Minibinder mutations against the 4'-phosphopantetheinyl transferase domain-containing protein from Conyzicola

Target, 4'-phosphopantetheinyl transferase domain-containing protein (Conyzicola): MHDVTVEVHPRGDDDHALLAALASRLLGHPVTVDHHCAHCGGTDHGQPRVEGAFVSLARAGALVAVAATTRGPVGVDIETVDGVAASGFDDVAFGDAERDRIAHADEPDLLRATLWTAKEALLKAAGTGLRIDPRRVDVAEASAEIETFAPRAGYVVTVAVLSG
Starting minibinder, 75 residues: NIELSEAHIEFAAKVLKAAEKGGRDPEAAVMFGLKMLARSGLLENEDVYEEFRRIAEEVAGVDIDDFDEDDYDNW

The predicted pose of the binder on its target:
Amino acid sequence: MHDVTVEVHPRGDDDHALLAALASRLLGHPVTVDHHCAHCGGTDHGQPRVEGAFVSLARAGALVAVAATTRGPVGVDIETVDGVAASGFDDVAFGDAERDRIAHADEPDLLRATLWTAKEALLKAAGTGLRIDPRRVDVAEASAEIETFAPRAGYVVTVAVLSG
Amino acid sequence: NIELSEAHIEFAAKVLKAAEKGGRDPEAAVMFGLKMLARSGLLENEDVYEEFRRIAEEVAGVDIDDFDEDDYDNW
């Protein structure tokens, strides 16, 4: 996926600094990452915001994924394949057709994590809109650029960028 | 405390029910539920937060107040 930068790092004490550094490199000057919770007004949590760029951050296991672009709204999600499979959330995330595809795949757990991270990345790219339910997201018909990769054995990362 | 739309109420109920079932790995279920509720803004509703806290203690023996909020923020 061109024009979108995604980085995967070990989790540490200040993962948000990774996002600020990425956005600063993307924009060619230092920027701060502000946080704003639209629901409580707090500034110590909530959506990360950067002037001049679209950003996203996700954590799973020992890793953090950060994404930044100037092209349009972006979402990134990272999960462990085993964690998704063990969570018990299939009925929350998948409709009957998707569950059937997963059950018949050569690697069911990998497809589950791939679809899961794609739905979450799409929802995060869409932002605070009315779409919150991953079961209502159809990955096959999404009009976004979506890429999935394995940064390490047992992990899946998906990034989604909406057309801008 | 945030007023919830019908769609948010329905989604919260699905997440709470899935977390309560606990999957094969109850701690994974709690973390996935937290991340989904956080992404959806649902943890800002006190009733949803407290019900999820009760479920997390019951199924996985964890107190979500002890978690670092950075571990489940999801943006």

Every structure and every binding outcome below was computed from modeled complexes of target and binder; none of it was measured.

1. The first mutation was F32->I, in the binder's second helix. This mutant is predicted to bind far worse than the parent, the starting design. F32 lay against target residues E79, G83, V84, S87, F89 and W116, while I32 kept only F89. Contacts in the first helix went too: F11 came away from I132, and K14 lost its salt bridge with D133. Isoleucine is smaller than phenylalanine and has no aromatic ring, so it probably filled this pocket poorly. The parent stayed as it was.

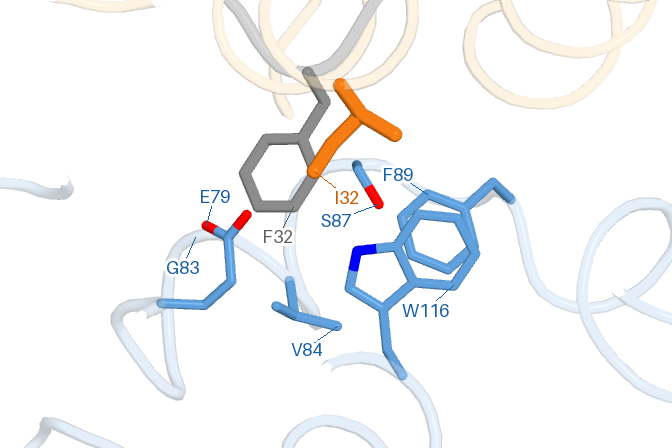
Close-up of F32->I with target residues E79, G83, V84, S87, F89 and W116; the old side chain is gray, the new one orange and the target's residues blue. Throughout, dashed lines are the polar contacts of just the one model drawn; only those that persist from model to model count as bonds in the text.

2. Next came W75->Q, at the last residue of the binder's C-terminal tail. The mutation is predicted to be beneficial, by a clear margin, and Q75 was carried into the new parent. That is surprising from the contacts alone. W75 packed on target residues G46, Q47 and P48 and made hydrogen bonds to G46, S56 and L57; Q75 kept only the packing on G46 and Q47. Elsewhere, the backbone of R39 gained a hydrogen bond to H39 of the target, and D70 now packed on R59. One possible reading is that a large aromatic ring was not needed at this polar edge, but the contacts don't settle it.

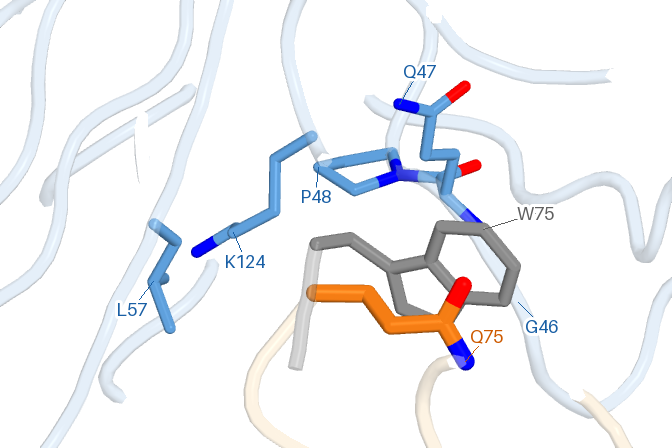
Close-up of W75->Q with target residues G46, Q47, P48, L57 and K124.

3. G22->K changed a glycine in the loop between the binder's first two helices. A large loss in binding is predicted, so the parent was kept. G22 had only a marginal contact with S87 of the target, and K22 had an equally slight one with D91. Opposite charges might have been expected to help there, yet no salt bridge appeared. Meanwhile R24 lost its packing on A86, and the backbone hydrogen bonds from R39 to H39 and from D70 to R59 disappeared. The new side chain's own contacts don't explain so large a drop; the added bulk may have disturbed the loop.

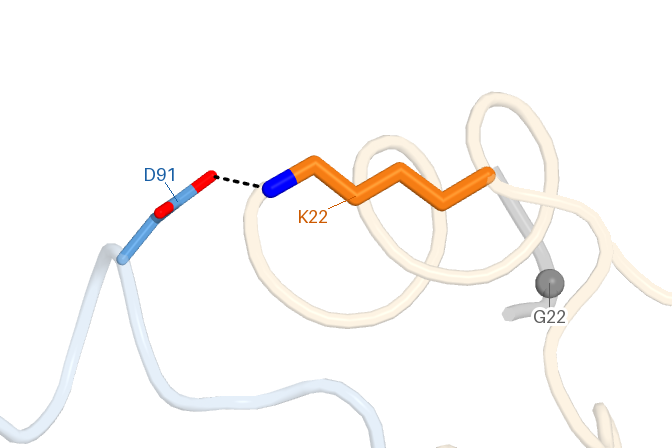
Close-up of G22->K with target residue D91, the old binder laid onto the new pose.

4. A19->N placed a polar side chain near the end of the first helix. It is predicted to be strongly deleterious, and the parent stood. A19 made only light contact with F89 of the target. N19 gained a hydrogen bond to the backbone of S87, but the whole binder shifted in the model: A18 no longer packed on F89, F32 lost E79, and the K14 salt bridge with D133 broke. Asparagine is larger than alanine, and there may be little room for it here. One new hydrogen bond did not make up for the displaced contacts.

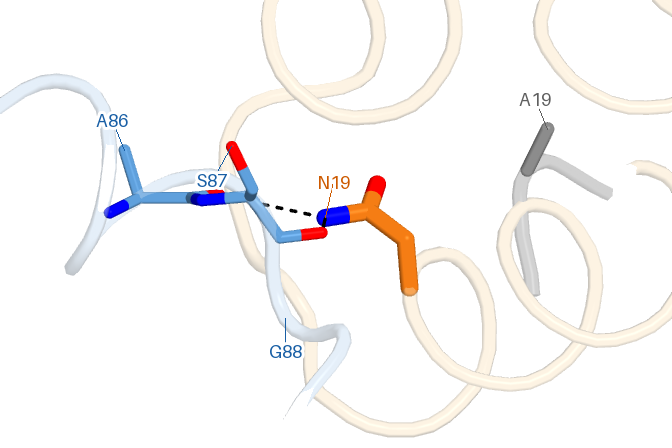
Close-up of A19->N with target residues A86, S87 and G88, the old binder laid onto the new pose.

5. The same position was then given a much bigger side chain, A19->W. This mutant, too, is predicted to bind far worse, leaving the parent unchanged. W19 found no lasting contact with the target at all, in place of alanine's light touch on F89. H8 and F11 both lost their packing on I132, and K14 again lost D133. As with asparagine, size is the likely problem: the large ring seems to have found no space at the interface.

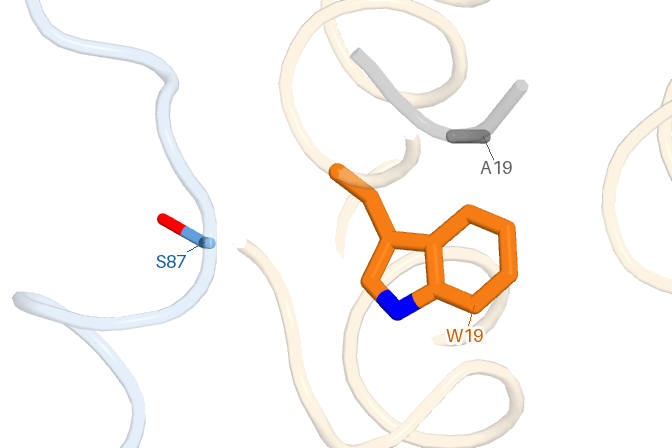
Close-up of A19->W with target residue S87, the old binder laid onto the new pose.

6. E69->P was a change in the C-terminal tail, at a residue that doesn't touch the target. The mutation is predicted to strengthen binding, again by a clear margin, so P69 joined Q75 in the parent. Neither E69 nor P69 had a steady contact of its own. The differences lay elsewhere: R24 formed a salt bridge with D82 of the target, the N74 side chain hydrogen-bonded to the backbone of G46, and Q75 packed on L57. Proline restricts the backbone, so it may have helped to hold the tail in a suitable shape, though the contacts can't prove that.

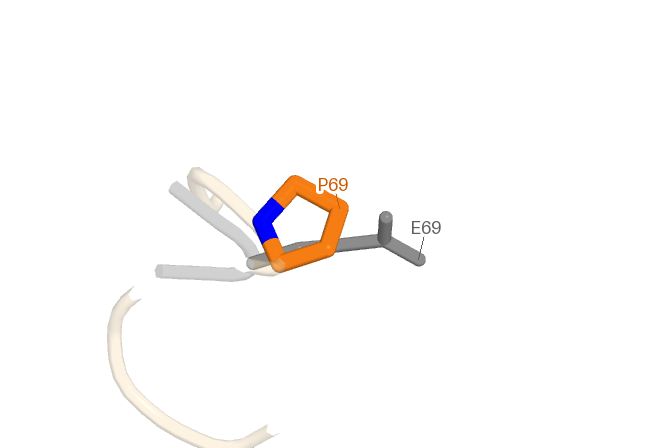
Close-up of E69->P, where no target residue is close enough to be drawn.

7. F32->I was tried again, now with Q75 and P69 present. This time it is predicted to be neutral, and the parent kept its phenylalanine. I32 held on to S87, F89 and W116 of the target but lost E79, G83 and V84. A28 gained packing on G83 and R39 on K124, while the R24 salt bridge with D82 was lost. Isoleucine is still hydrophobic, and here it kept more of the pocket than in the first attempt, which may be why the cost vanished. Two tail residues differ between the two backgrounds, so neither can be credited alone.

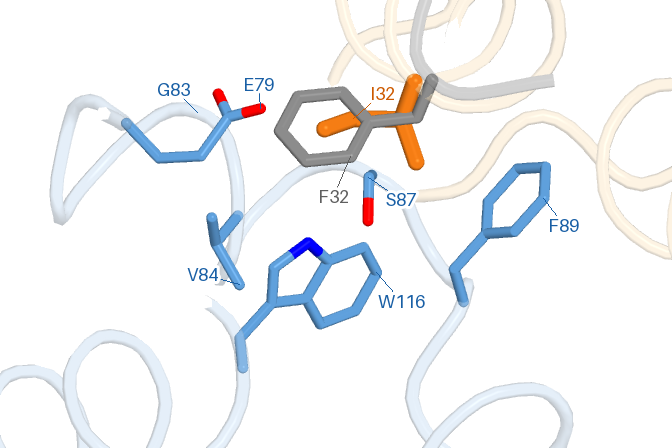
Close-up of F32->I with target residues E79, G83, V84, S87, F89 and W116.

8. A19->N also got a second test in the newer parent. It is again predicted to weaken binding greatly, and it was not kept. N19 made the same hydrogen bond to the backbone of S87, and V15 gained packing on V92 of the target. Against that, H8 and F11 lost I132, and F11 also lost D133. The tail mutations did not rescue this change, which fits the idea that position 19 has little room for anything larger than alanine.

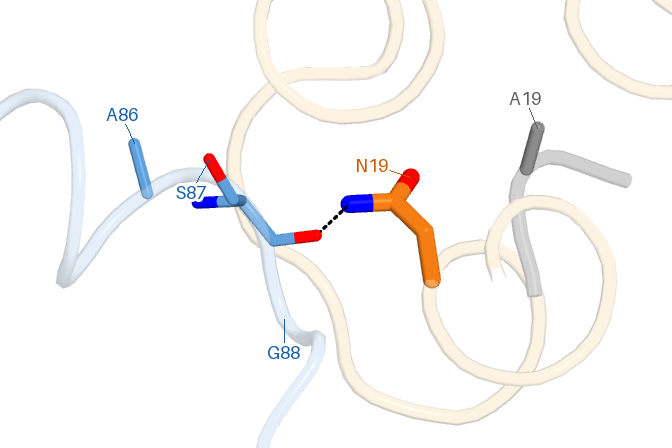
Close-up of A19->N with target residues A86, S87 and G88, the old binder laid onto the new pose.

9. N74->G removed a side chain from the tail. The predicted loss is large, and the parent was retained. N74 had packed on H35 and H45 of the target, with its side chain hydrogen-bonded to the backbone of G46 and its own backbone to H16. G74 kept no steady contact, and the binder shifted in the model. D71 switched to a salt bridge with R59, but R24 lost D82 and K35 lost its hydrogen bond to the backbone of R59. Glycine has no side chain to replace what asparagine was doing, which probably accounts for at least part of the loss.

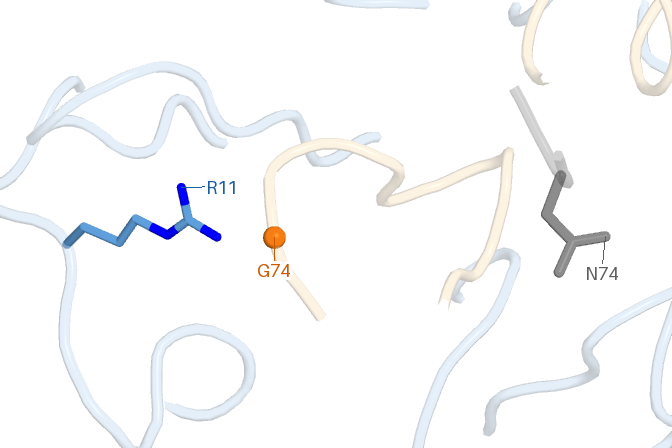
Close-up of N74->G with target residue R11, the old binder laid onto the new pose.

10. D71->Q swapped a charged tail residue for a neutral one. The mutant is predicted to bind worse, though not as drastically as many of the others, and the parent was kept. D71 formed a salt bridge with R11 of the target; Q71 only grazed that arginine. The R24 salt bridge with D82 and the N74 hydrogen bond to G46 were lost as well. Glutamine is polar but carries no charge, so losing the attraction to R11 is a reasonable explanation.

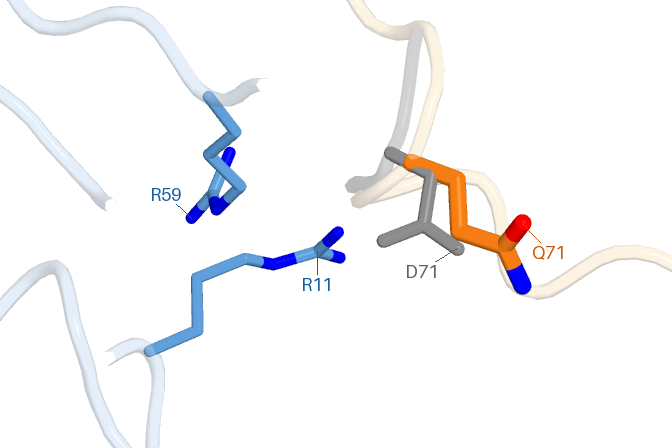
Close-up of D71->Q with target residues R11 and R59.

11. A18->V enlarged a small residue on the first helix. It is predicted to be very harmful, and the parent was unchanged. V18 still packed on F89 of the target and added V92, so its own contacts looked better than alanine's. The price came elsewhere: F11 lost its packing on D133, K14 its salt bridge with the same residue, and R24 its salt bridge with D82. The extra bulk may have pushed the helix slightly out of place.

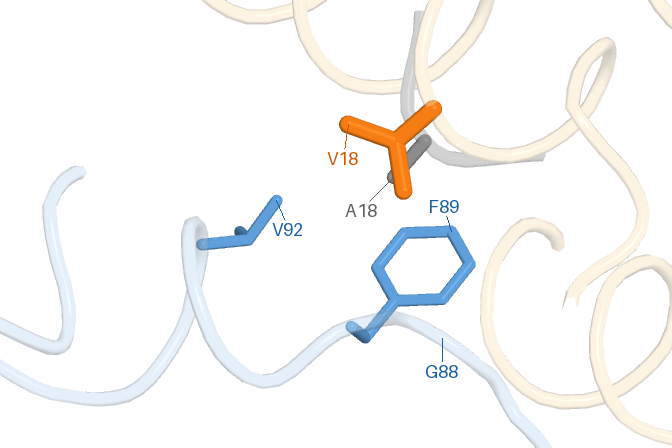
Close-up of A18->V with target residues G88, F89 and V92.

12. V15->M lengthened a hydrophobic side chain one turn earlier in that helix. A large drop in binding is predicted, so V15 stayed. M15 packed on both F89 and V92 of the target, where V15 reached only F89. R24 lost its salt bridge with D82, and the R39 side chain lost its hydrogen bond to the backbone of I132. Once more, added hydrophobic contact came with a worse prediction; methionine's greater length may simply not fit.

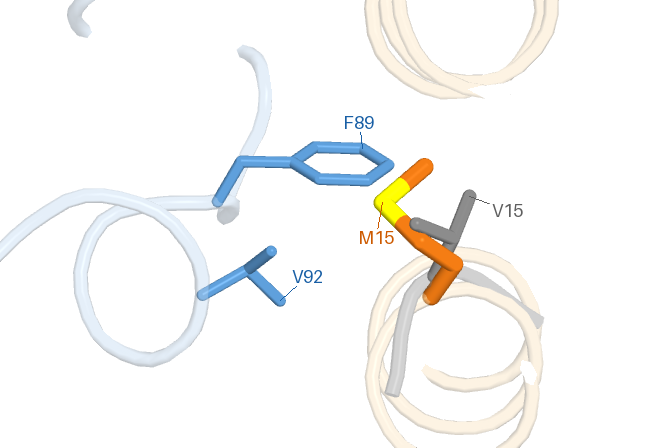
Close-up of V15->M with target residues F89 and V92.

13. E44->D shortened an acidic side chain in the loop after the second helix. It is predicted to be harmless, with no real gain, and the parent kept E44. Both residues packed on C40 of the target and hydrogen-bonded to H45. The only loss was a hydrogen bond from the backbone of G41 to H39. Aspartate has the same charge as glutamate and is only slightly shorter, which suits the flat result.

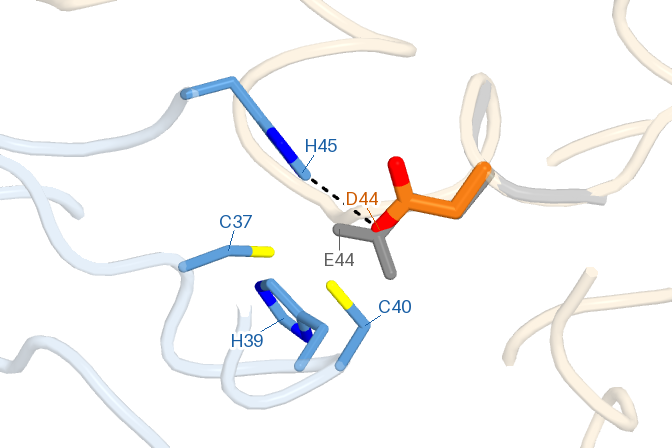
Close-up of E44->D with target residues C37, H39, C40 and H45.

14. G23->Y put a large aromatic residue in the loop between the first two helices. The mutant is predicted to bind far worse, and the parent held. G23 had only slight contact with A86, S87 and G88 of the target, whereas Y23 packed on S87 and G88. Next door, however, R24 lost everything: its salt bridge with D82, its backbone hydrogen bond with A86 and its packing on A86. The ring was probably too bulky for the loop to stay close to the target.

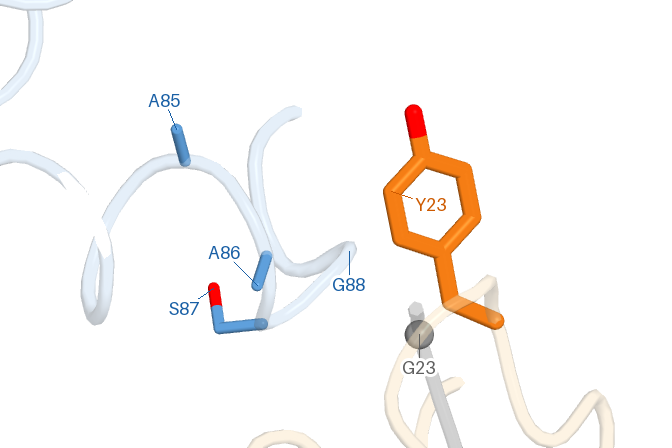
Close-up of G23->Y with target residues A85, A86, S87 and G88.

15. R39->L replaced a charged residue on the second helix with a hydrophobic one. It is predicted to weaken binding severely, and R39 was kept. The arginine packed on E120 and L123 of the target, formed a salt bridge with E120 and hydrogen-bonded to the backbone of I132. L39 kept the packing but none of the polar contacts, and K14 lost D133 as well. Leucine has no charge to offer E120, the likeliest reason for the loss.

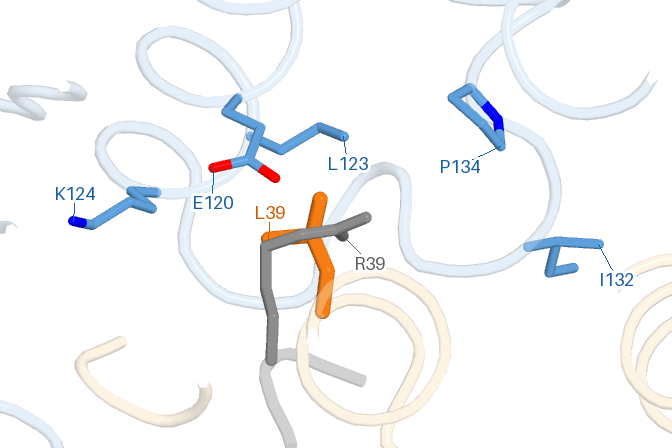
Close-up of R39->L with target residues E120, L123, K124, I132 and P134.

16. The last mutation was D70->Y, in the tail. Its predicted effect is strongly deleterious, so the parent survived. The backbone of D70 hydrogen-bonded to R59 of the target; Y70 lost that and packed on H45 instead. D71 let go of R11, N74 lost its hydrogen bond to G46, and Q75 lost L57. A bulky ring probably disrupted the way the tail lay on the target.

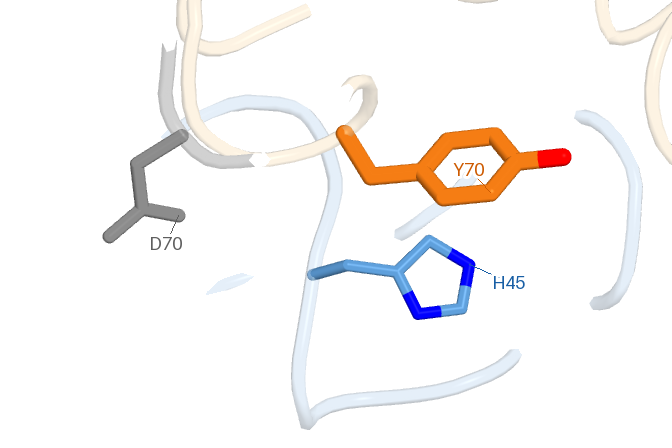
Close-up of D70->Y with target residue H45, the old binder laid onto the new pose.

The best design overall is therefore the starting binder with W75->Q/E69->P, predicted to bind better than the start.

Final binder sequence: NIELSEAHIEFAAKVLKAAEKGGRDPEAAVMFGLKMLARSGLLENEDVYEEFRRIAEEVAGVDIDDFDPDDYDNQ

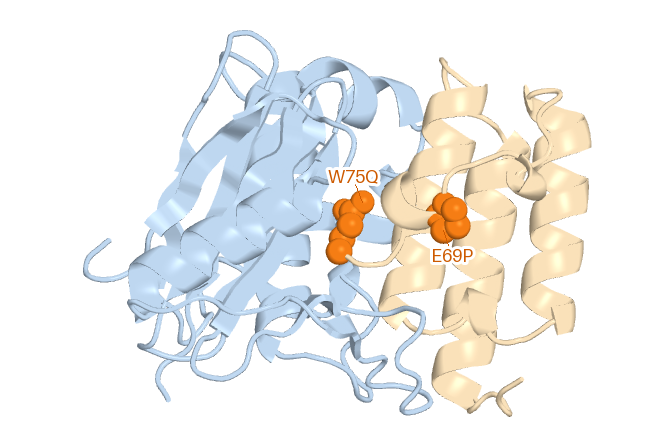
The whole final complex, with the target pale blue, the binder pale orange and the side chains that differ from the start shown as orange spheres.

What does this target want from a binder? The predictions favor a first helix that sits close to F89, with small residues at 18 and 19 and valine at 15; every larger side chain tried at these positions was costly, even when it added contacts. Glycines at 22 and 23 are also favored, since lysine at 22 and tyrosine at 23 both did badly. At 32, a hydrophobic side chain belongs in the pocket around F89 and W116. Phenylalanine is the safer choice, as isoleucine was harmful in one background and neutral in another. Position 39 calls for a positive charge to meet E120, and position 44 accepts either acid near H45. In the tail, the predictions favor aspartate at 71 facing R11, asparagine at 74 and aspartate at 70. Glutamine at 75 and proline at 69 each helped when added, though their contacts don't fully say why. Above all, avoid adding bulk where the binder already fits closely, and don't judge a mutation only by the contacts its own side chain gains.